# A minibinder against the chemotaxis protein CheW

The binder covered a largely hydrophobic stretch of strands and adjoining loops on CheW from Burkholderiales, a surface that also offered polar side chains and exposed backbone groups. All structures and binding outcomes described here were predicted by computation, and none was measured in an experiment.

Target sequence: MTALSVIEQQAVETAAPREVLTCRLGAEAYAIDILAVQEIRRQEPATRIANAPAHVLGVMNLRGVIVPIVDLRRQLGLPAESGTNTVTIVVNVDHRTVGLVVDAVSDVVALSAEQIQPRPSLGPQVDSDFIVGLAQVDGAEGQRLLLLVDLVLLLGEL

Starting binder, 64 residues: MSKEKEEKLREQARKMLESVKQNGFGEGNLYVPLEVLVKFILENAEFPYTKEEVKEVLKEVENQ

A model of the two together, with the target as the first chain:
């Protein structure tokens, strides 16, 4: 078989490590697929809309596109006090654009399959269907645990 | 309103209404009031439209 066949097999078997954007919600670190992130903005007031769920802060106009703004802290039942580090992570998944408010963003890390564990029971406070796994990563300040967010599942629960 | 001014407003309205359909929660369950759409168009407008001009065009584009 030709060199092309070998390249195809290597691409399937050695897909690049999954890169994630890490962010903080309360005391825990979360991770989302960096490829879904369109931009990160400091938090701005969303325009409120009537009868939205409590975790929906409203909408924003991003260059002519209406983007719903969701406070992930409220969706997880966490304190939702905004501070100087509060940001909105604008993500695009399945042709939907949504702004996700988090307490802070941290860094981008690469995850391999070996670093990912299946979702265990996480307790009542964080037992959400869109948390699909855990990853333990080494950083400059030691090991840390990341709660892996599946954005498709998250947007389906909104 | 001039043809250019009106066509730019229609382009803005189309883009915005399409995004409401695509970005709504679940299967488009998020309702965005007309007054919010008017506000957003005026914020990004190339021309000085009136609220009434924007409302009229939004209703026309929505019905197409």
């Amino acid at each position: 078989m030709t060199a092309l066949s070998v390249i195809e097999q290597q691409a399937v078997e050695t897909a690049a490590p999954r890169e994630v954007l890490t962010c903080r919600l309360g005391a825990e670190a979360y991770a989302i697929d960096i490829l879904a992130v369109q931009e990160i903005r400091r938090q701005e007031p969303a325009t409120r809309i009537a009868n939205a769920p409590a975790h929906v802060l409203g909408v924003m106009n991003l260059r002519g596109v209406i983007v719903p703004i969701v406070d992930l802290r409220r969706q997880l039942g966490l304190p939702a006090e905004s501070g100087t580090n509060t940001v909105t992570i604008v993500v695009n998944v399945d042709h939907r654009t949504v702004g996700l408010v988090v307490d802070a963003v941290s860094d981008v890390v690469a995850l391999s399959a070996e670093q990912i564990q299946p979702r265990p029971s996480l307790g009542p406070q964080v037992d959400s269907d869109f948390i699909v796994g855990l990853a333990q990563v080494d950083g400059a300040e030691g090991q840390r645990l990341l709660l892996l967010v599946d954005l498709v599942l998250l947007l389906g629960e909104l | 309103m001039s043809k250019e001014k009106e066509e730019k407003l229609r382009e803005q309205a189309r883009k915005m209404l399409e995004s409401v359909k695509q970005n709504g929660f679940g299967e488009g369950n998020l309702y965005v009031p007309l007054e919010v759409l008017v506000k957003f168009i005026l914020e990004n407008a190339e021309f000085p439209y009136t609220k009434e001009e924007v409302k009229e065009v939004l209703k026309e584009v929505e019905n197409q």

In the starting model, the binder's first helix lay along the target's R63 to P68 segment and reached T97. The following loop met target residues including I49, V56, P68 and L158, and the second helix covered the target's T47, V59 to N61, and I66. Each variant carried one or more swaps in the binder and was compared with the incumbent, the best design up to that point.

## K15V+L30K+N44H

With K15V+L30K+N44H, computed binding went down sharply. In the starting design, K15 hydrogen-bonded to the backbone of target R63, L30 rested on target I49 and P68, and N44 hydrogen-bonded to target N61. The variant could not be placed reliably, so its contacts were unknown. Putting a charge on a hydrophobic patch at position 30 was one plausible cause, though the swaps were not separated.

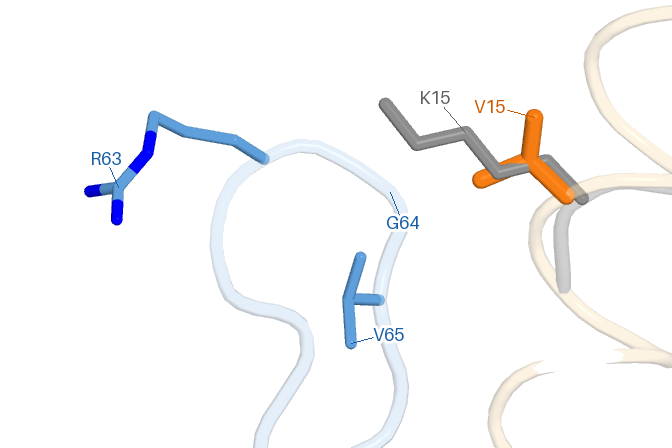
K15V near target R63, G64 and V65, with the old side chain in gray, the new one in orange and target residues in blue. The close-ups each come from a single predicted structure, whose polar contacts are dashed; the description keeps to bonds found in a majority of the models.

## F25Q+E43L+N44V

The modelled interaction got much weaker with F25Q+E43L+N44V. Binder F25 had sat against target V56, P68, V70 and L158, while N44 bonded to target N61 and E43 only grazed it. No dependable binding arrangement emerged. Glutamine may have been too polar for that patch, and valine has no side-chain group that could replace the bond to N61.

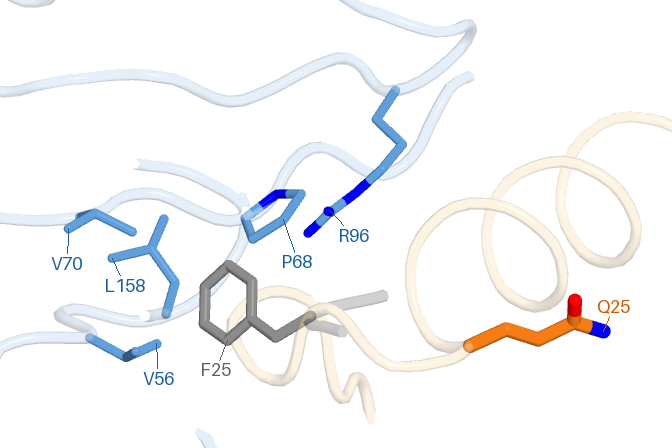
F25Q superimposed on the incumbent's pose, with target V56, P68, V70, R96 and L158.

## S19A+F25K+K39R

S19A+F25K+K39R was predicted to be severely damaging, and the binder's position became uncertain. Alanine removed the hydroxyl with which S19 had bonded to the backbone of target I66, and lysine brought a charge to the hydrophobic site of F25. Either could have contributed. K39 had made only marginal contact with target T47.

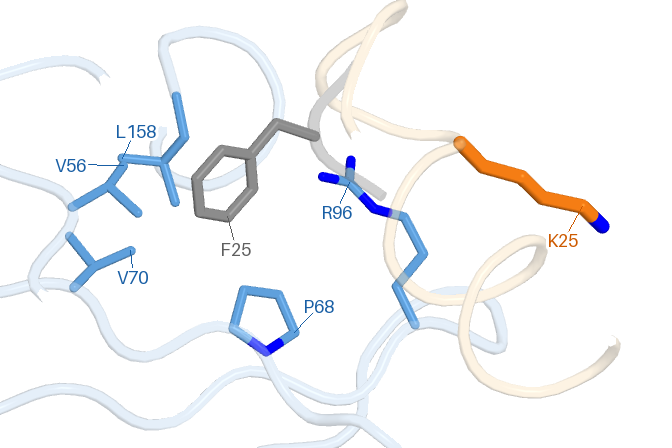
F25K overlaid on the incumbent's pose, among target V56, P68, V70 and L158.

## V32T

Predicted affinity was far lower after the single swap V32T. Binder V32 had leaned on target I66, and the variant had no trustworthy placement. Threonine is close to valine in shape but has a hydroxyl in place of a methyl group, which suggested that this spot needed a nonpolar side chain.

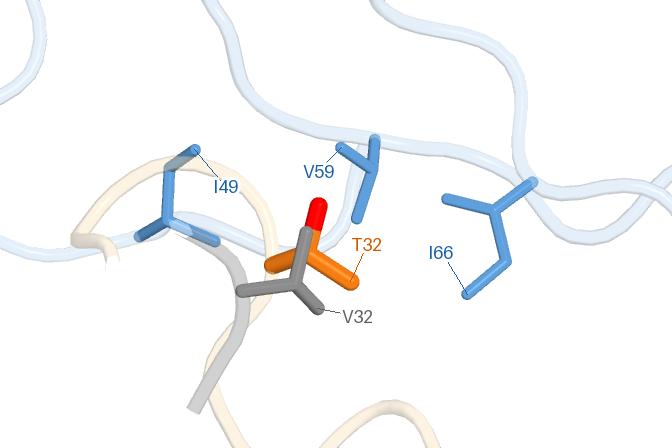
V32T laid over the incumbent's pose, beside target I49, V59 and I66.

## M16L

M16L reduced predicted binding. Methionine had touched target G64 and I66, whereas leucine kept only I66. The shorter, branched side chain apparently could not reach as far along the target in this setting.

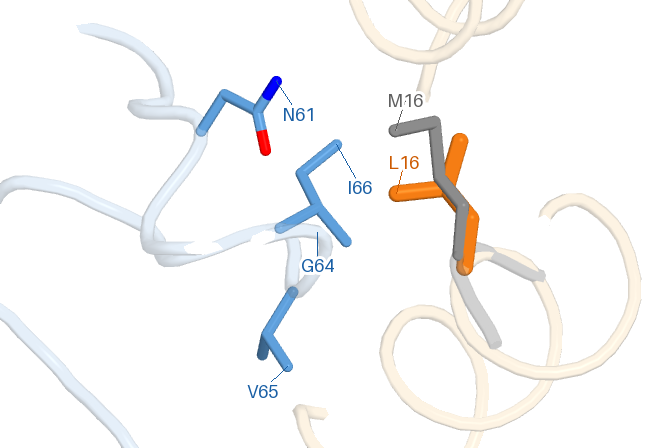
M16L with target N61, G64, V65 and I66.

## F25Y+G26K+F40L

F25Y+G26K+F40L sent computed binding far down. Binder F40 had spread across target T47, V59, M60, N61 and I66, an area that leucine would probably cover less fully. The other swaps added a hydroxyl to the ring at 25 and replaced a flexible loop glycine lying near target R96 and L155. Without a reliable model of the complex, the loss could not be traced to any one of them.

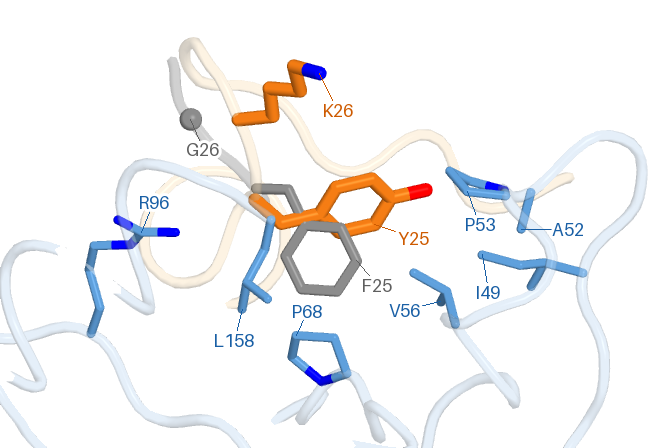
F25Y+G26K with target residues including V56, P68, R96 and L158.

## S19F

On its own, S19F made the modelled interaction much weaker. The serine had fitted against target V65 while hydrogen-bonding to the backbone of I66, and the variant found no convincing fit. A phenylalanine side chain cannot make that bond and was probably too bulky for so close an approach.

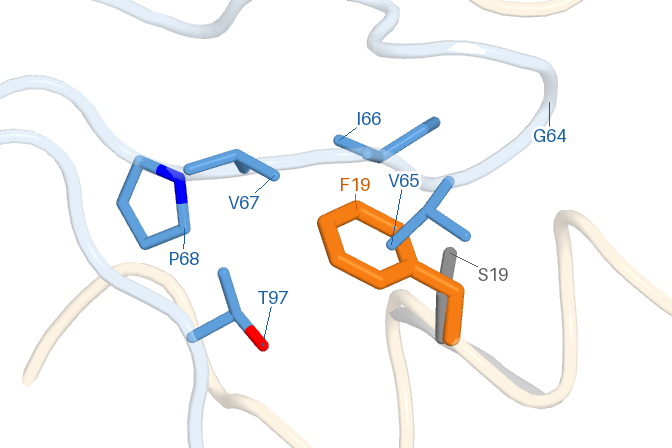
S19F superimposed on the incumbent's pose, alongside target G64 to P68 and T97.

## M16I

Predicted affinity was lower with M16I. Like leucine, isoleucine held on to target I66 and lost G64. The matching results supported the idea that methionine's longer reach was useful in the starting design.

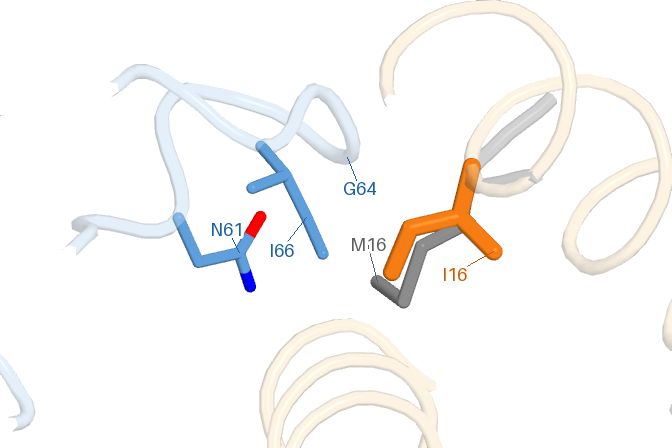
M16I next to target N61, G64 and I66.

## N23F

N23F left predicted binding essentially unchanged, and the swap was not kept. Asparagine had hydrogen-bonded to the backbone of target I66 and T97 and lain against P68 and T97. Phenylalanine retained only the P68 contact, while binder N44 gained one with target R63. Nonpolar packing may have offset the lost hydrogen bonds.

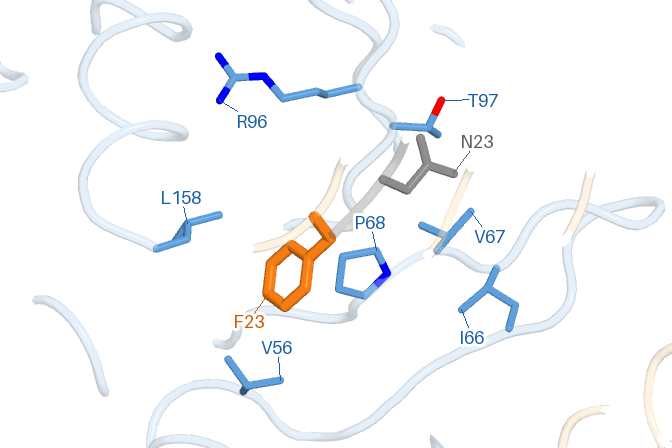
N23F among target residues including I66, P68, R96 and T97.

## V20A+F40M+E43P

Computed binding dropped steeply for V20A+F40M+E43P, and no clear pose remained. Alanine shortened a side chain that had touched target I66, and methionine replaced the ring that covered target V59 and its neighbours. Proline could also have distorted the second helix near target N61. Any of these might have unsettled the interface.

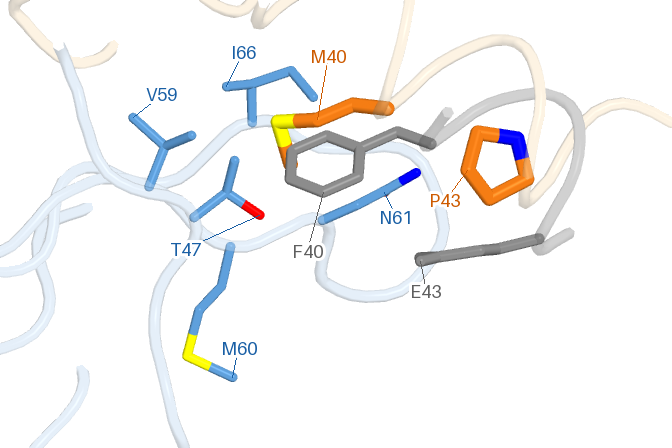
F40M+E43P with target T47, V59, M60, N61 and I66.

## K15H+F25R+G26D

Predicted binding was greatly reduced by K15H+F25R+G26D. The new contacts could not be established. Arginine and aspartate placed charges in the binder loop beside the target's hydrophobic V56, P68 and L158, a likely mismatch, and histidine may have fallen short of the target R63 backbone that K15 had reached.

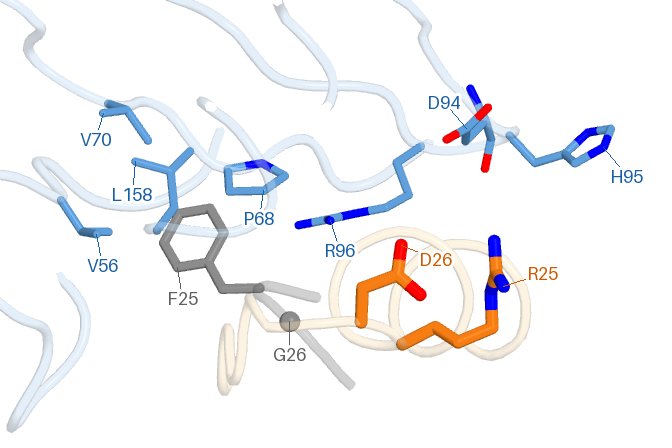
F25R+G26D overlaid on the incumbent's pose, near target V56, P68, V70, D94 to R96, and L158.

## K15A+F25A+F40L

The combination K15A+F25A+F40L gave a much lower predicted affinity. Every swap shrank a contacting side chain: K15 at target R63 and G64, F25 around target P68, and F40 around target V59. The variant's placement was unresolved, plausibly because too much contact surface disappeared at once.

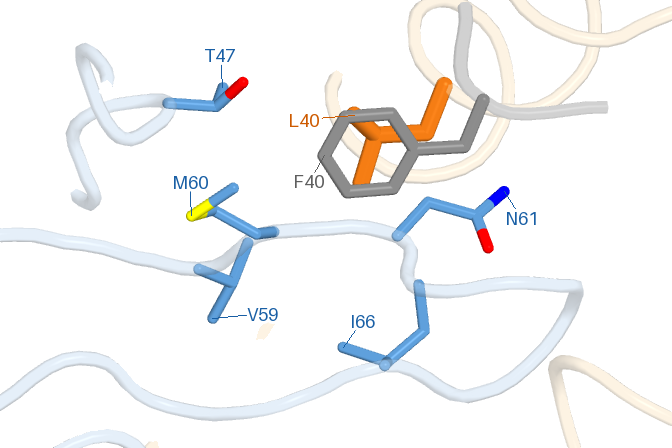
F40L beside target T47, V59, M60, N61 and I66.

## F25W+L30P+F40L

F25W+L30P+F40L was predicted to be highly damaging. It enlarged the ring at 25, put proline where leucine had met target I49 and P68, and removed the ring at 40. A reshaped loop or poorer packing could have been responsible, but there was no credible complex to inspect. F40L had so far appeared only with other swaps, leaving its own effect unknown.

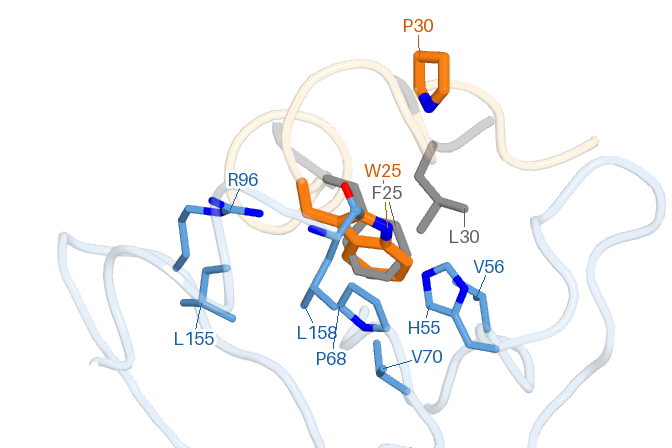
F25W+L30P with target residues including H55, V56, P68 and L158.

## F40H

The modelled interaction became far weaker with F40H alone. Phenylalanine had covered target T47, V59, M60, N61 and I66, and the histidine variant could not be positioned with confidence. Histidine is also aromatic, but smaller and more polar, so the site appeared to need a broad hydrophobic face.

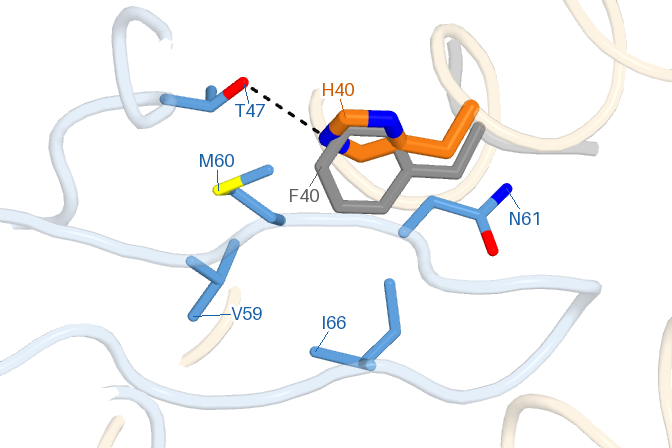
F40H with target T47, V59 to N61, and I66.

## V20G+Q22V+N23D

Computed binding went down heavily with V20G+Q22V+N23D, leaving the starting design as the incumbent. The variant had no settled pose. Glycine removed the side chain that touched target I66 and may have loosened the first helix. Aspartate, unlike asparagine, normally cannot donate side-chain hydrogen bonds, and its charge may have sat poorly by the backbone of target I66 and T97. Q22 had only brushed target H95 and R96.

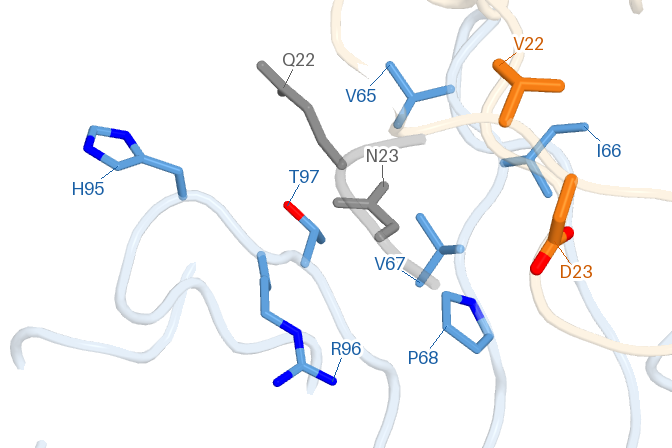
Q22V+N23D laid over the incumbent's pose, with target V65 to P68 and H95 to T97.

## M16L+N44D+F47E

With M16L+N44D+F47E, predicted binding was improved, and this variant became the incumbent. Binder D44 kept the hydrogen bond to target N61 and added one to the backbone of G64. L16 again touched target I66 without G64, and the backbone of binder F40 lost its bond to target N61. Binder position 47 had no lasting target contact before or after.

Since M16L alone had been unfavorable, the gain probably involved the other swaps. Aspartate is a good acceptor for a backbone NH, which made N44D a reasonable explanation, but its effect was not separated from that of F47E.

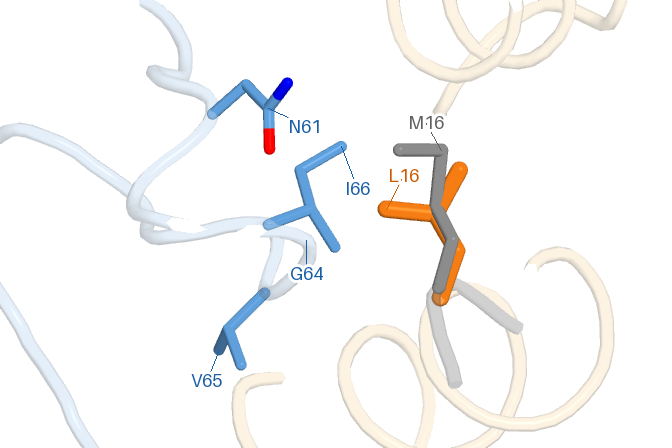
M16L near target N61 and G64 to I66.

## F25Y+V36T+L37F

Against the new incumbent, F25Y+V36T+L37F lowered predicted affinity and was dropped. In that incumbent F25 rested only on target P68, and tyrosine added V56 and L158. F37 settled against target I66, which leucine had scarcely reached, while binder L16 and L30 gained target G64 and V59, respectively. T36, however, largely lost valine's contact with target T47.

The mostly enlarged contacts did not explain the result. The more polar side chain at 36 may have cost more than the rest supplied, but it was not tested alone.

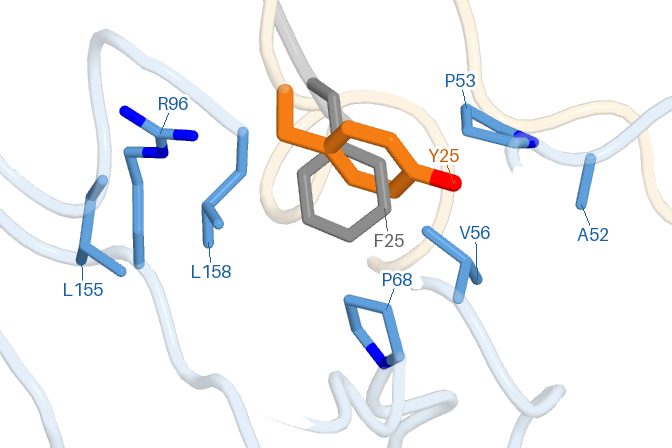
F25Y among target residues including P53, V56, P68 and L158.

## V20W

V20W made the modelled interaction stronger and was carried forward into the incumbent. Valine had touched only target I66, whereas tryptophan spanned V59, I66 and P68. The large ring probably filled hydrophobic space that valine had left open.

Other contacts shifted too. Binder L16 reached target G64, and E43 and the backbone of F40 formed hydrogen bonds with target N61. Binder K15 lost its hold on target R63 and G64, and binder V32 lost its contact with target I66. The net gain belonged to this single swap, although some of it may have come through these adjustments.

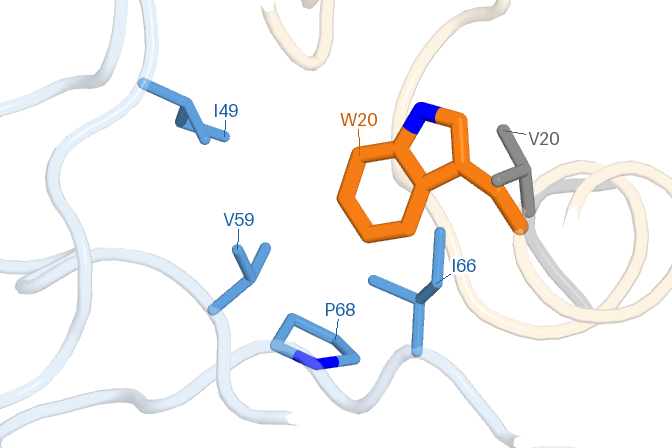
V20W with target I49, V59, I66 and P68.

## R10L+Q22K+F25V

Computed binding went up with R10L+Q22K+F25V, and all three swaps were kept. Binder V25 retained target V56, P68 and L158 but gave up phenylalanine's contacts with V70 and R96. K22 lost glutamine's packing and backbone hydrogen bond at target H95, and only skimmed H95 and R96. Position 10 had no persistent target contact in either form. Meanwhile, the backbone of binder G24 regained a hydrogen bond to target R96.

The smaller residue at 25 may have let the loop settle differently, but the contacts did not clearly account for the gain, and no swap could be credited alone.

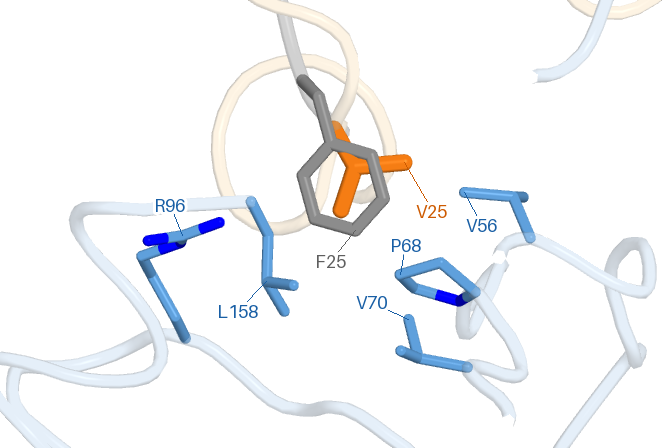
F25V beside target V56, P68, V70, R96 and L158.

## R10L+M16L+V20W+Q22K+F25V+N44D+F47E

The best design overall combined M16L+N44D+F47E, V20W and R10L+Q22K+F25V. Its predicted affinity was far higher than that of the starting design, and its interface was modelled with confidence.

Final binder sequence: MSKEKEEKLLEQARKLLESWKKNGVGEGNLYVPLEVLVKFILEDAEEPYTKEEVKEVLKEVENQ

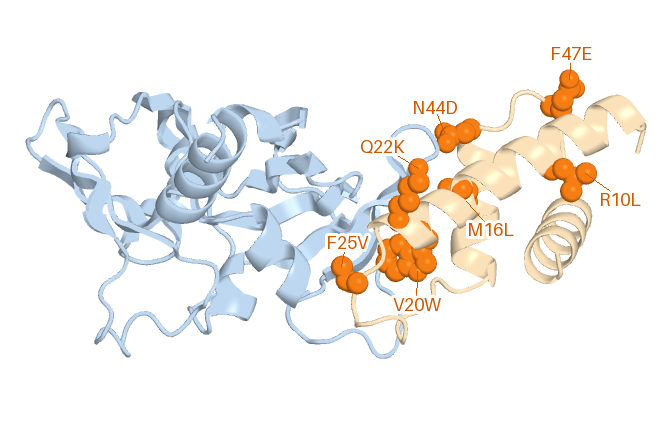
The whole final complex, with the target in pale blue, the binder in pale orange and side chains that differ from the start as orange spheres.

## What CheW wanted from a binder

The predictions favored broad hydrophobic cover over target V59, I66 and P68. Binder W20 and F40 supplied much of it, with L16 and V32 also meeting I66. Single swaps gave the clearest guidance: tryptophan over valine at 20, phenylalanine over histidine at 40, valine over threonine at 32, and a small hydrogen-bonding serine over phenylalanine at 19. At 16, methionine was preferred to leucine or isoleucine in the starting design, even though leucine was carried forward.

Around this core, the favored design placed nonpolar L30 and P33 on target I49, V36 on target T47, and V25 on target V56, P68 and L158. Position 25 did not need a ring in the final setting, but every variant with a charge or glutamine there fared badly, always alongside other swaps. Hydrogen bonds completed the interface, notably from binder S19 and N23 to the target backbone, from the backbone of G24 and G26 to target R96 and L158, and from E43 and D44 to target N61, with D44 also reaching G64. Those of N23 appeared replaceable, since phenylalanine was predicted to be tolerated there.

The predictions argued most directly against added polarity at binder positions 32 and 40 and against bulk at 19. Less certainly, because the evidence came from combined swaps, they disfavored shrinking position 20, putting a charge at 30, and introducing proline at 30 or 43.